The target is the sensory rhodopsin transducer: MEAYGEKVWLIPDAYFPTYSSGRFPSHEAVCLLNTGERDANVELTLFFEEREPLTGFCVTCPAARTRHVRMDQLKSEEGHGIPAGVPYSILVQSDIPIVVQYSRMDTTQAEMALMTTMAYQGNGNGR

The starting antibody Fv, with VH and VL each numbered sequentially: VH: EVQLVQSGAEVKKPGESLKISCKGSGYTFSDSVIAWVRQMPGKGLEWMGMILLPYSNTRYSPSFQGQVTISADKSITTAYLQWSSLKASDTAMYYCARGDLLDFSLLDYWGQGTLVTVSS VL: DIVMTQTPLSSPVTLGQPASISCRSSQSLVRPFIKPRLSWLQQRPGQPPRLLIYKVTDRASGVPDRFSGSGAGTDFTLKISRVEAEDVGVYYCMQGRKLPYTFGGGTKVEIK

Predicted complex (target, then binder):
Amino acid sequence: MEAYGEKVWLIPDAYFPTYSSGRFPSHEAVCLLNTGERDANVELTLFFEEREPLTGFCVTCPAARTRHVRMDQLKSEEGHGIPAGVPYSILVQSDIPIVVQYSRMDTTQAEMALMTTMAYQGNGNGR
Amino acid sequence: EVQLVQSGAEVKKPGESLKISCKGSGYTFSDSVIAWVRQMPGKGLEWMGMILLPYSNTRYSPSFQGQVTISADKSITTAYLQWSSLKASDTAMYYCARGDLLDFSLLDYWGQGTLVTVSS
Amino acid sequence: DIVMTQTPLSSPVTLGQPASISCRSSQSLVRPFIKPRLSWLQQRPGQPPRLLIYKVTDRASGVPDRFSGSGAGTDFTLKISRVEAEDVGVYYCMQGRKLPYTFGGGTKVEIK
């Protein structure tokens, strides 16, 4: 069965808070779905307002599996972590088609905020 | 003013231990990278490894992995390079350099160097 | 490991004349979306290295505009438009594309 989805996905608005309140830690997840018959090799590139991009954030999503990537735990090949408290965007590139969802939980206040969205498909007719 | 000040020259015999230091000042030491670079007499520069101070972890060149230990004490803004058993081939000038958190290879400030001489 | 090859090994130059130093990498230094992490260092006699150029073209603070960098892919160049007496020393390129970071073998610039 051919894999569903796209090879390129874009998440224009991501943000990791500097602290958490209560029992639930603030975090972000990039969720990957691989419906294909081989492992997906995925690279994330982070874009910022006033810094050059960070590259080399590599993950694998096994064949016929999902993977929930915790952005606060992710390191690049050289050792960079995701900067806390800095707005950024995510480019997701995969060697086979996948489906990508983004979620953010902000627990900096007792009135927790949760946001989730499908990533924007980068390989559509308009790119 | 950013400065990296290294400990003084050392004369040692093979088999002895040694720990040399690099003290940073004039910037937030814990928000940086410290790299160590070797220069053998009359030779070029060799990147030995680095310590990523925000994460308290190290990276070594394969040529130096297991041969030296890189460490730091953030409370006194000092990085260290140490040998448990020196060899005559360790005779060289050793530099520390500050790296950037976005580009670890951007070595914008350098220490004055520590000459290590190992002779029988 | 990425091998960095510098030419020439020695560059005797008449005072006030240009000098050009080449650095070639064994692998491409291209990384999507960012400038190559290619630096140039100067080591004057008896002194520690000093950063001159980073990201191929960007001059470090306090570096005179007679120093310029260029290049792409695997081929990079440092130029000194008018060599001065204080420019005597050894120049190194350095790649930050992949660990371990590596230096070129050095180019000695001297006044003839």
């Amino acid at each position: 069965m051919e894999a569903y989805g796209e090879k390129v996905w874009l998440i224009p608005d991501a943000y990791f808070p500097t602290y958490s309140s209560g029992r639930f830690p603030s975090h972000e997840a990039v969720c990957l779905l691989n419906t294909g018959e081989r492992d997906a090799n995925v690279e994330l590139t982070l874009f910022f307002e006033e810094r050059e991009p960070l590259t080399g954030f590599c993950v694998t999503c096994p064949a016929a599996r999902t993977r929930h990537v915790r952005m606060d735990q992710l390191k690049s090949e050289e050792g960079h972590g995701i900067p806390a408290g800095v707005p950024y965007s995510i480019l997701v590139q995969s060697d086979i088609p996948i489906v990508v969802q983004y979620s953010r939980m902000d627990t900096t206040q007792a009135e927790m905020a949760l946001m989730t969205t499908m990533a924007y498909q980068g390989n559509g007719n308009g790119r | 003013e950013v400065q990296l000040v290294q400990s003084g020259a050392e004369v040692k015999k093979p088999g002895e231990s040694l720990k040399i230091s690099c003290k940073g000042s004039g910037y937030t030491f814990s928000d940086s990278v410290i790299a160590w670079v070797r220069q053998m007499p009359g030779k070029g520069l060799e990147w030995m490894g680095m310590i990523l101070l925000p994460y308290s972890n190290t990276r070594y060149s394969p040529s130096f992995q297991g041969q030296v230990t890189i460490s730091a004490d953030k409370s006194i803004t000092t990085a260290y390079l140490q040998w448990s058993s020196l060899k005559a081939s360790d005779t060289a000038m050793y530099y520390c350099a500050r790296g950037d958190l976005l580009d670890f290879s951007l070595l914008d400030y350098w220490g004055q160097g520590t000459l290590v001489t190992v002779s029988s | 490991d990425i091998v960095m090859t510098q030419t020439p090994l020695s560059s005797p130059v008449t005072l006030g004349q240009p000098a050009s130093i080449s650095c070639r990498s064994s692998q491409s230094l291209v990384r999507p979306f960012i400038k190559p992490r290619l630096s140039w260092l100067q080591q004057r006699p008896g002194q520690p290295p000093r950063l001159l150029i980073y990201k191929v073209t960007d001059r470090a603070s306090g570096v005179p505009d007679r120093f310029s960098g260029s290049g792409a892919g695997t081929d990079f160049t440092l130029k000194i438009s008018r060599v001065e007496a204080e420019d005597v020393g050894v120049y190194y390129c350095m790649q930050g594309r992949k660990l371990p970071y590596t230096f070129g073998g050095g180019t000695k610039v001297e006044i003839k």

All structures and effects described here are predictions from a structural model, plausible but untested by experiment.

## Trial 1: VL 35

VL K35→R is predicted to be beneficial and becomes the running best. The lysine, in CDR-L1, has no lasting contact with the target, and the arginine only grazes target E52. Elsewhere, VH R59 gains a hydrogen bond to the backbone of target E77, while VL R37 loses its salt bridge to target E52. These mixed changes do not clearly explain the gain.

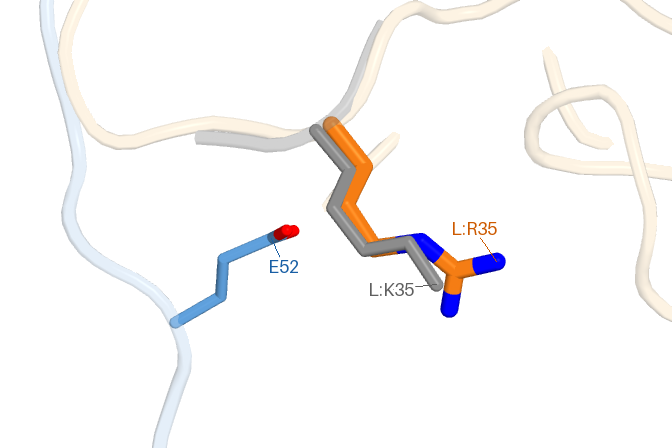
VL K35→R beside target E52, with the old side chain in gray, the new one in orange and the target in blue. Throughout, dashed lines are the polar contacts of just the one model drawn; the description keeps to bonds found in a majority of the models.

## Trial 2: VH 52 and VL 34

VH L52→N/VL I34→F is much less likely to bind, by the model, and is dropped. In the running best, the CDR-H2 leucine rests against target G79 and the CDR-L1 isoleucine against target E52. The variant cannot be placed reliably on the target. Lost hydrophobic packing or crowding by the new ring could be responsible, but the two substitutions cannot be separated.

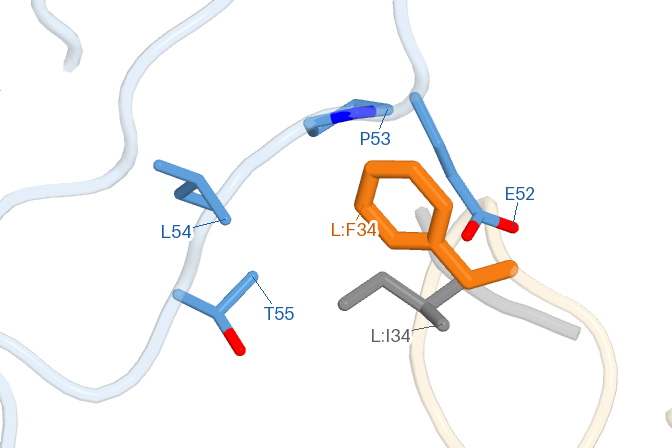
VL I34→F, with the variant laid onto the earlier design's pose, near target E52, P53, L54 and T55.

## Trial 3: VL 37

VL R37→N is expected to reduce affinity sharply, so the arginine stays. This CDR-L1 residue forms a salt bridge with target E78, and without it the model finds no convincing binding arrangement. Asparagine is short and neutral, so it probably lacks both the reach and the charge that the glutamate calls for.

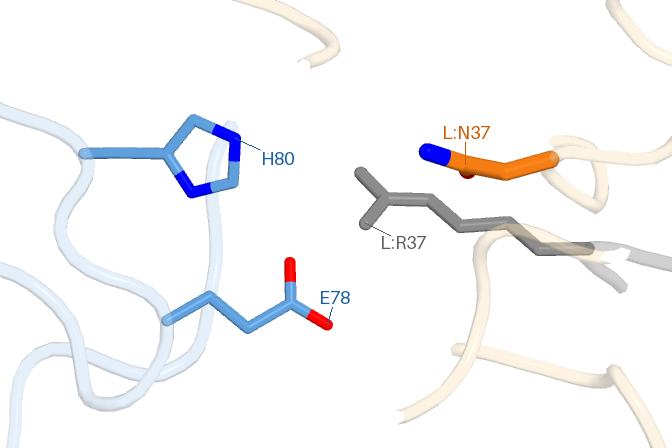
VL R37→N with target E78 and H80.

## Trial 4: VH 102

With VH L102→F, the design is predicted to bind more tightly, and it becomes the running best. The CDR-H3 leucine lies against target R51 and hydrogen-bonds through its backbone to target H80. Phenylalanine lacks that bond but touches target F48, R51, L54 and P83, suggesting that its ring better fills this largely hydrophobic patch. VH D100 also gains a salt bridge to target R51, and VL K55 settles against target E52.

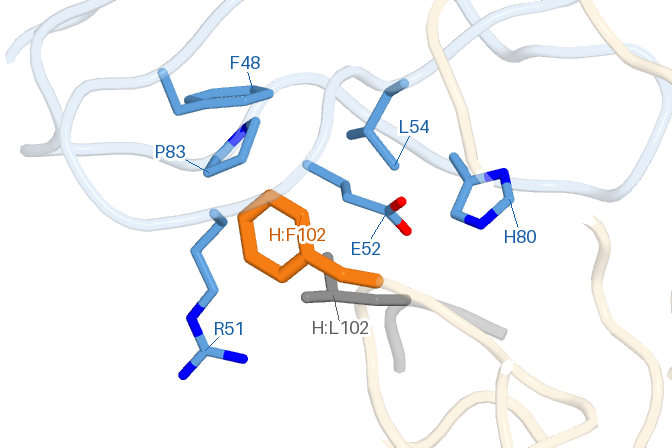
VH L102→F among target F48, R51, L54, H80 and P83.

## Trial 5: VH 55

VH Y55→E is predicted to be neutral and is not kept. The CDR-H2 tyrosine contacts target K75 and G81 and hydrogen-bonds to the latter's backbone. Glutamate trades these contacts for a salt bridge to target K75. Meanwhile, VH R59 loses its hydrogen bond to target E77, and VH D100 its salt bridge to target R51. The new charge pair may roughly offset the losses.

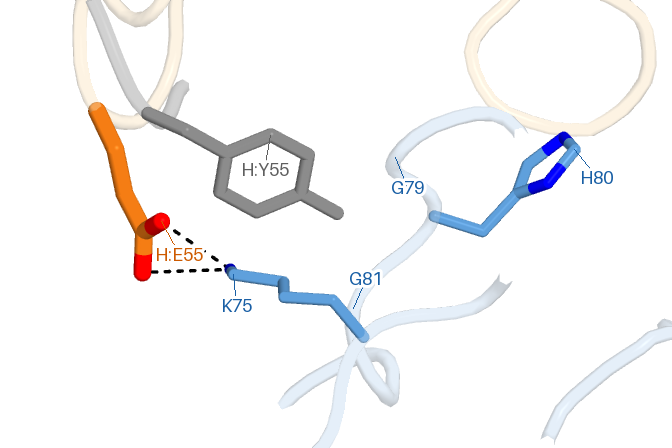
VH Y55→E with target K75, G79, H80 and G81.

## Trial 6: VL 55

The VL K55→M variant is expected to be a weaker binder, and the running best stands. In CDR-L2, both side chains lie against target E52, but only lysine forms a salt bridge with it. Because methionine is similar in size and preserves the packing, the missing charge is the likely cause.

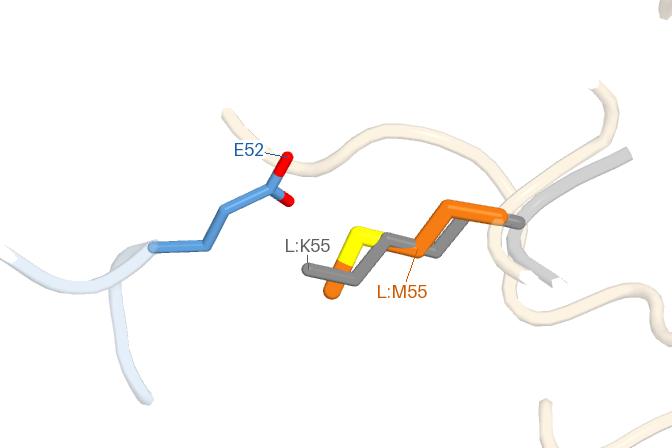
VL K55→M next to target E52.

## Trial 7: VH 102

VH F102→Y is expected to leave affinity about the same, so phenylalanine remains. Both rings contact target F48, R51, L54 and P83. The added hydroxyl makes no new hydrogen bond to the target, which suggests that the ring does the work.

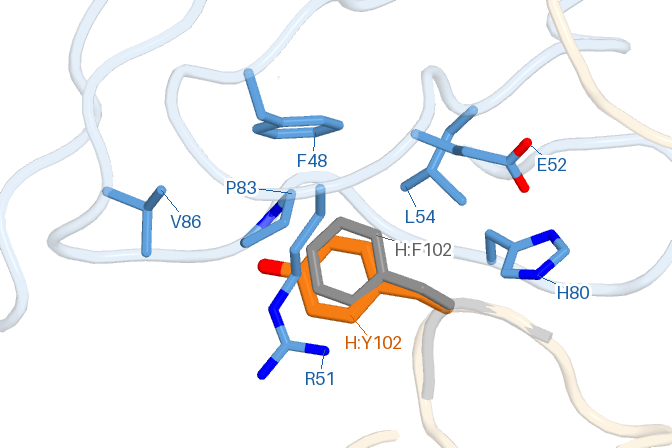
VH F102→Y among target F48, R51, L54 and P83.

## Trial 8: VH 104 and VL 57

VH F104→P/VL T57→S is expected to enhance affinity, and both substitutions enter the running best. The CDR-H3 phenylalanine spans target E78, G79 and H80, whereas proline touches only H80. Neither residue at VL 57, in CDR-L2, has a steady target contact.

The surrounding contacts shift. VH L52 now meets target H80, and VH N57 reaches target K75 and hydrogen-bonds to the backbone of target G79. In exchange, VH Y55 leaves target K75, VH F102 leaves target P83, and VH R59 loses a hydrogen bond to the backbone of target E78. Removing the bulky ring may let CDR-H2 sit differently on this target loop, although neither substitution can be credited alone.

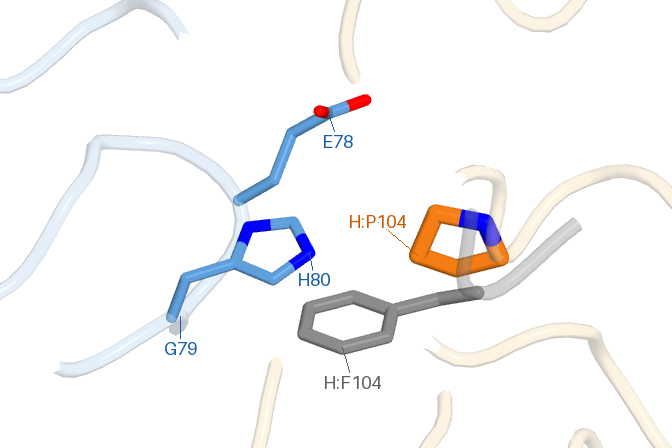
VH F104→P beside target E78, G79 and H80.

## Trial 9: VH 59 and VL 33

VH R59→L/VL F33→V is predicted to be strongly deleterious and is discarded. The CDR-H2 arginine hydrogen-bonds to the backbone of target S76 and E77 and lies along E78 and G79. Leucine, with no side-chain donor, keeps only the contact with target E78. In CDR-L1, valine still touches target F47 but exchanges target L91 for P53.

VH N57 also loses its packing against target K75 and G79, and VL R35 loses a backbone hydrogen bond to target E52. New contacts from VH L101 to target H80 and from VH P104 to target E78 apparently do not compensate. Either substitution, or both, could cause the drop.

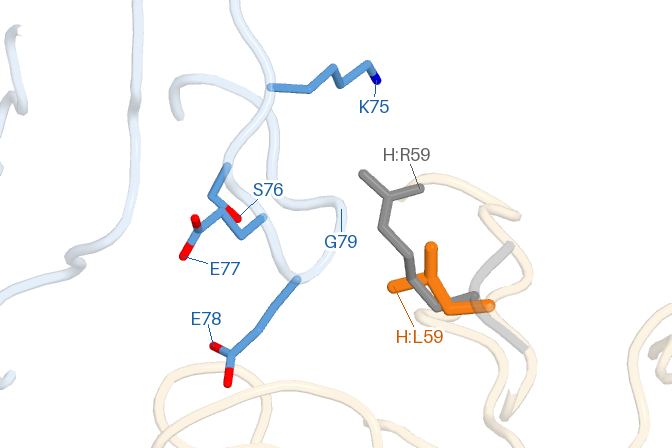
VH R59→L along target K75, S76, E77, E78 and G79.

## Trial 10: VH 102 and VL 33

The VH F102→D/VL F33→Y variant is predicted to bind more weakly and is set aside. Aspartate stays against target R51 and adds a salt bridge to it, but gives up target F48 and L54. The VL tyrosine retains the contacts with target F47 and L91. Lost hydrophobic packing at VH 102 is a plausible cause, though a cost from the VL hydroxyl cannot be excluded.

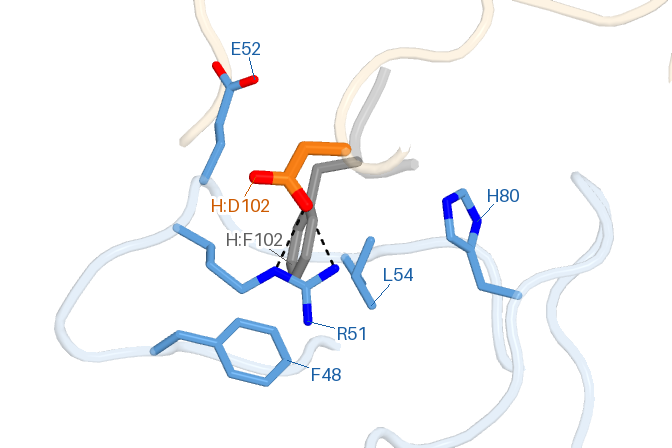
VH F102→D with target F48, R51 and L54.

## Trial 11: VL 37

VL R37→K is less likely to bind, by the model, and is not adopted. Lysine preserves the salt bridge to target E78. However, VH N57 loses contact with target K75 and VH R59 loses its hydrogen bond to target S76, while VL R31 gains a salt bridge to target E43. Read alongside the asparagine variant, this suggests that positive charge helps, but that arginine's longer reach and broad guanidinium group matter too.

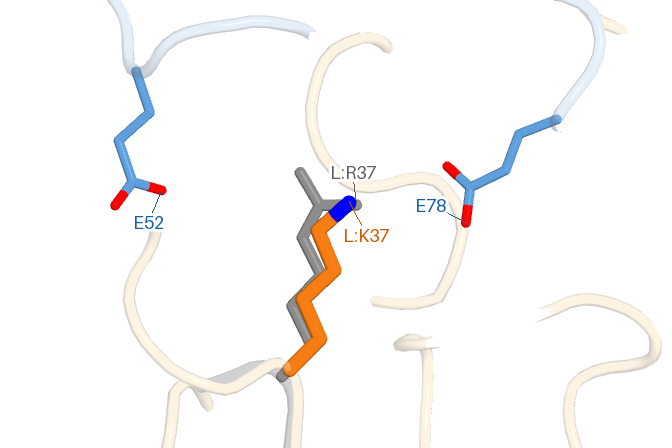
VL R37→K with target E52 and E78.

## Trial 12: VH 104

VH P104→N is predicted to be neutral, so proline stays. Both residues touch target H80, and asparagine adds hydrogen bonds to that histidine and to the backbone of target E78. Polar groups must shed water to pair at an interface, which may be why these extra bonds bring no net gain.

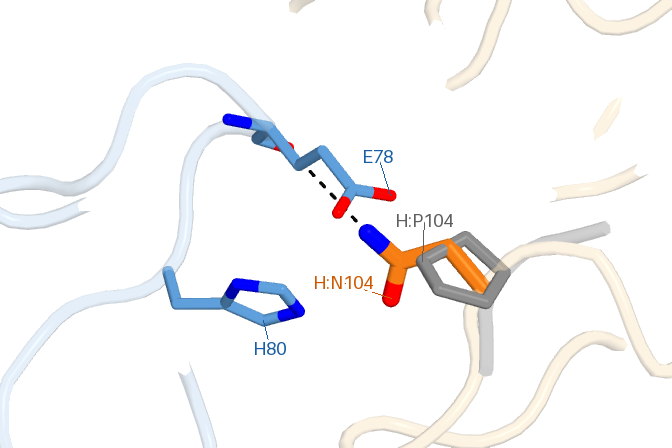
VH P104→N beside target E78 and H80.

## Trial 13: VH 55

The VH Y55→W variant is expected to be a stronger binder and becomes the running best. Tyrosine here rests on target H80 and G81, with a hydrogen bond to the G81 backbone. Tryptophan gives up that bond but extends the packing to target I82 and P83. Since glutamate also lost the bond without a net penalty, it appears dispensable, and the wider nonpolar contact probably supplies the gain.

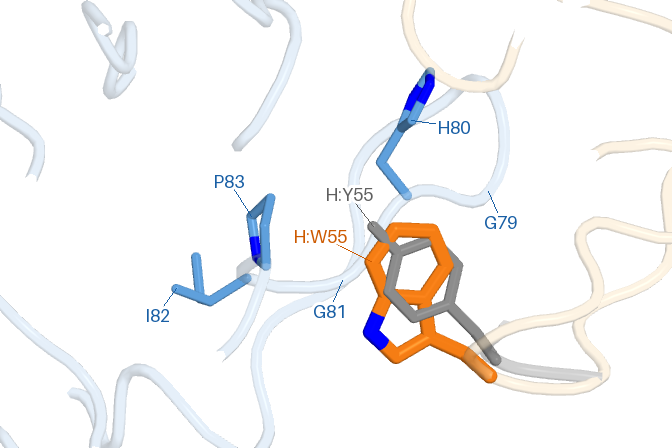
VH Y55→W with target G79, H80, G81, I82 and P83.

## Trial 14: VH 102

VH F102→Y, made on the updated running best, is predicted to bind about as tightly and is not kept. Tyrosine retains target F48, R51 and L54 and adds P83. However, VH D100 loses its salt bridge to target R51, and VL F33 its contact with target P53. The two rings again seem interchangeable.

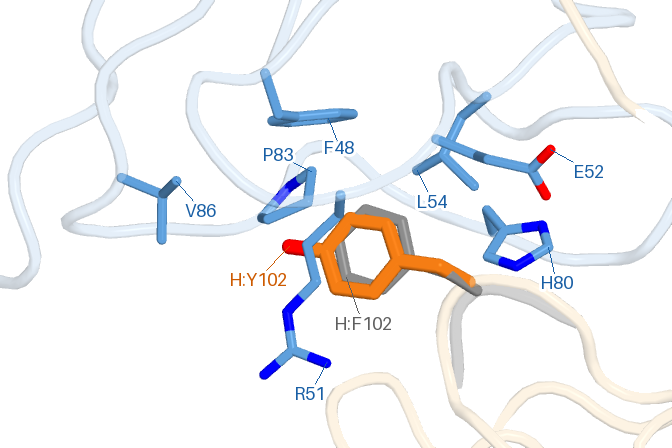
VH F102→Y near target F48, R51, L54, P83 and V86.

## Trial 15: VH 57

VH N57→L is expected to reduce affinity greatly and is rejected. The CDR-H2 asparagine touches target K75 and G79 and hydrogen-bonds to the G79 backbone. Leucine keeps only the packing against target G79, and VL F33 loses target P53. The side chains are similar in size, so the amide's bond to the backbone is probably what matters.

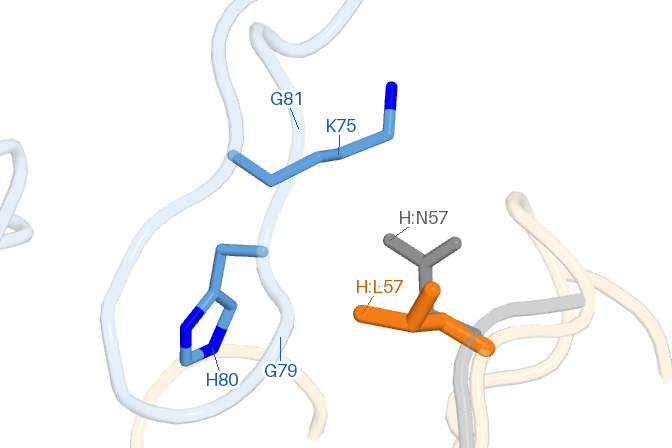
VH N57→L with target K75, G79, H80 and G81.

## The resulting design

The best design overall comes from trial 13 and carries VH Y55→W/L102→F/F104→P and VL K35→R/T57→S. It is predicted to bind much more tightly than the starting design, with a confidently modelled interface.

Its sequence: VH: EVQLVQSGAEVKKPGESLKISCKGSGYTFSDSVIAWVRQMPGKGLEWMGMILLPWSNTRYSPSFQGQVTISADKSITTAYLQWSSLKASDTAMYYCARGDLFDPSLLDYWGQGTLVTVSS VL: DIVMTQTPLSSPVTLGQPASISCRSSQSLVRPFIRPRLSWLQQRPGQPPRLLIYKVSDRASGVPDRFSGSGAGTDFTLKISRVEAEDVGVYYCMQGRKLPYTFGGGTKVEIK

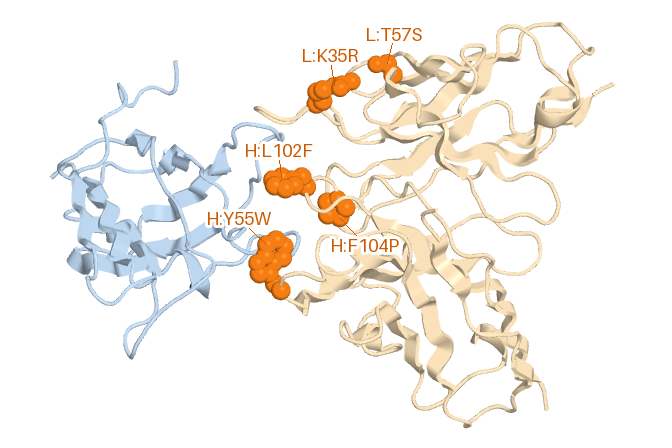
The whole final complex, with the target in pale blue, the binder in pale orange and the side chains that differ from the start as orange spheres.

## What this target wants from a binder

The predictions favor aromatic rings on the target's nonpolar patches: phenylalanine or tyrosine at VH 102 against target F48, R51 and L54, and tryptophan at VH 55 across target H80 to P83. VL F33 covers target F47, P53 and L91, although no trial changes it alone.

They also favor positive charge opposite the target's glutamates, with lysine at VL 55 for target E52 and arginine at VL 37 for target E78. In the final model, that arginine reaches target E52 as well, and VH D100 pairs with target R51.

The target's loop backbone from S76 to G79 appears to want hydrogen-bond donors, supplied by VH N57 and, on less direct evidence, VH R59. At VH 104, beside target H80, proline and asparagine serve about equally well.

By the model, a designer should avoid neutralizing VL 37 or VL 55, shortening VL R37 even to lysine, or putting leucine at VH 57. The paired substitutions also suggest caution about removing the ring at VH 102 or the arginine at VH 59, or altering VH L52 and VL I34 together. An added salt bridge or hydrogen bond does not by itself ensure tighter predicted binding.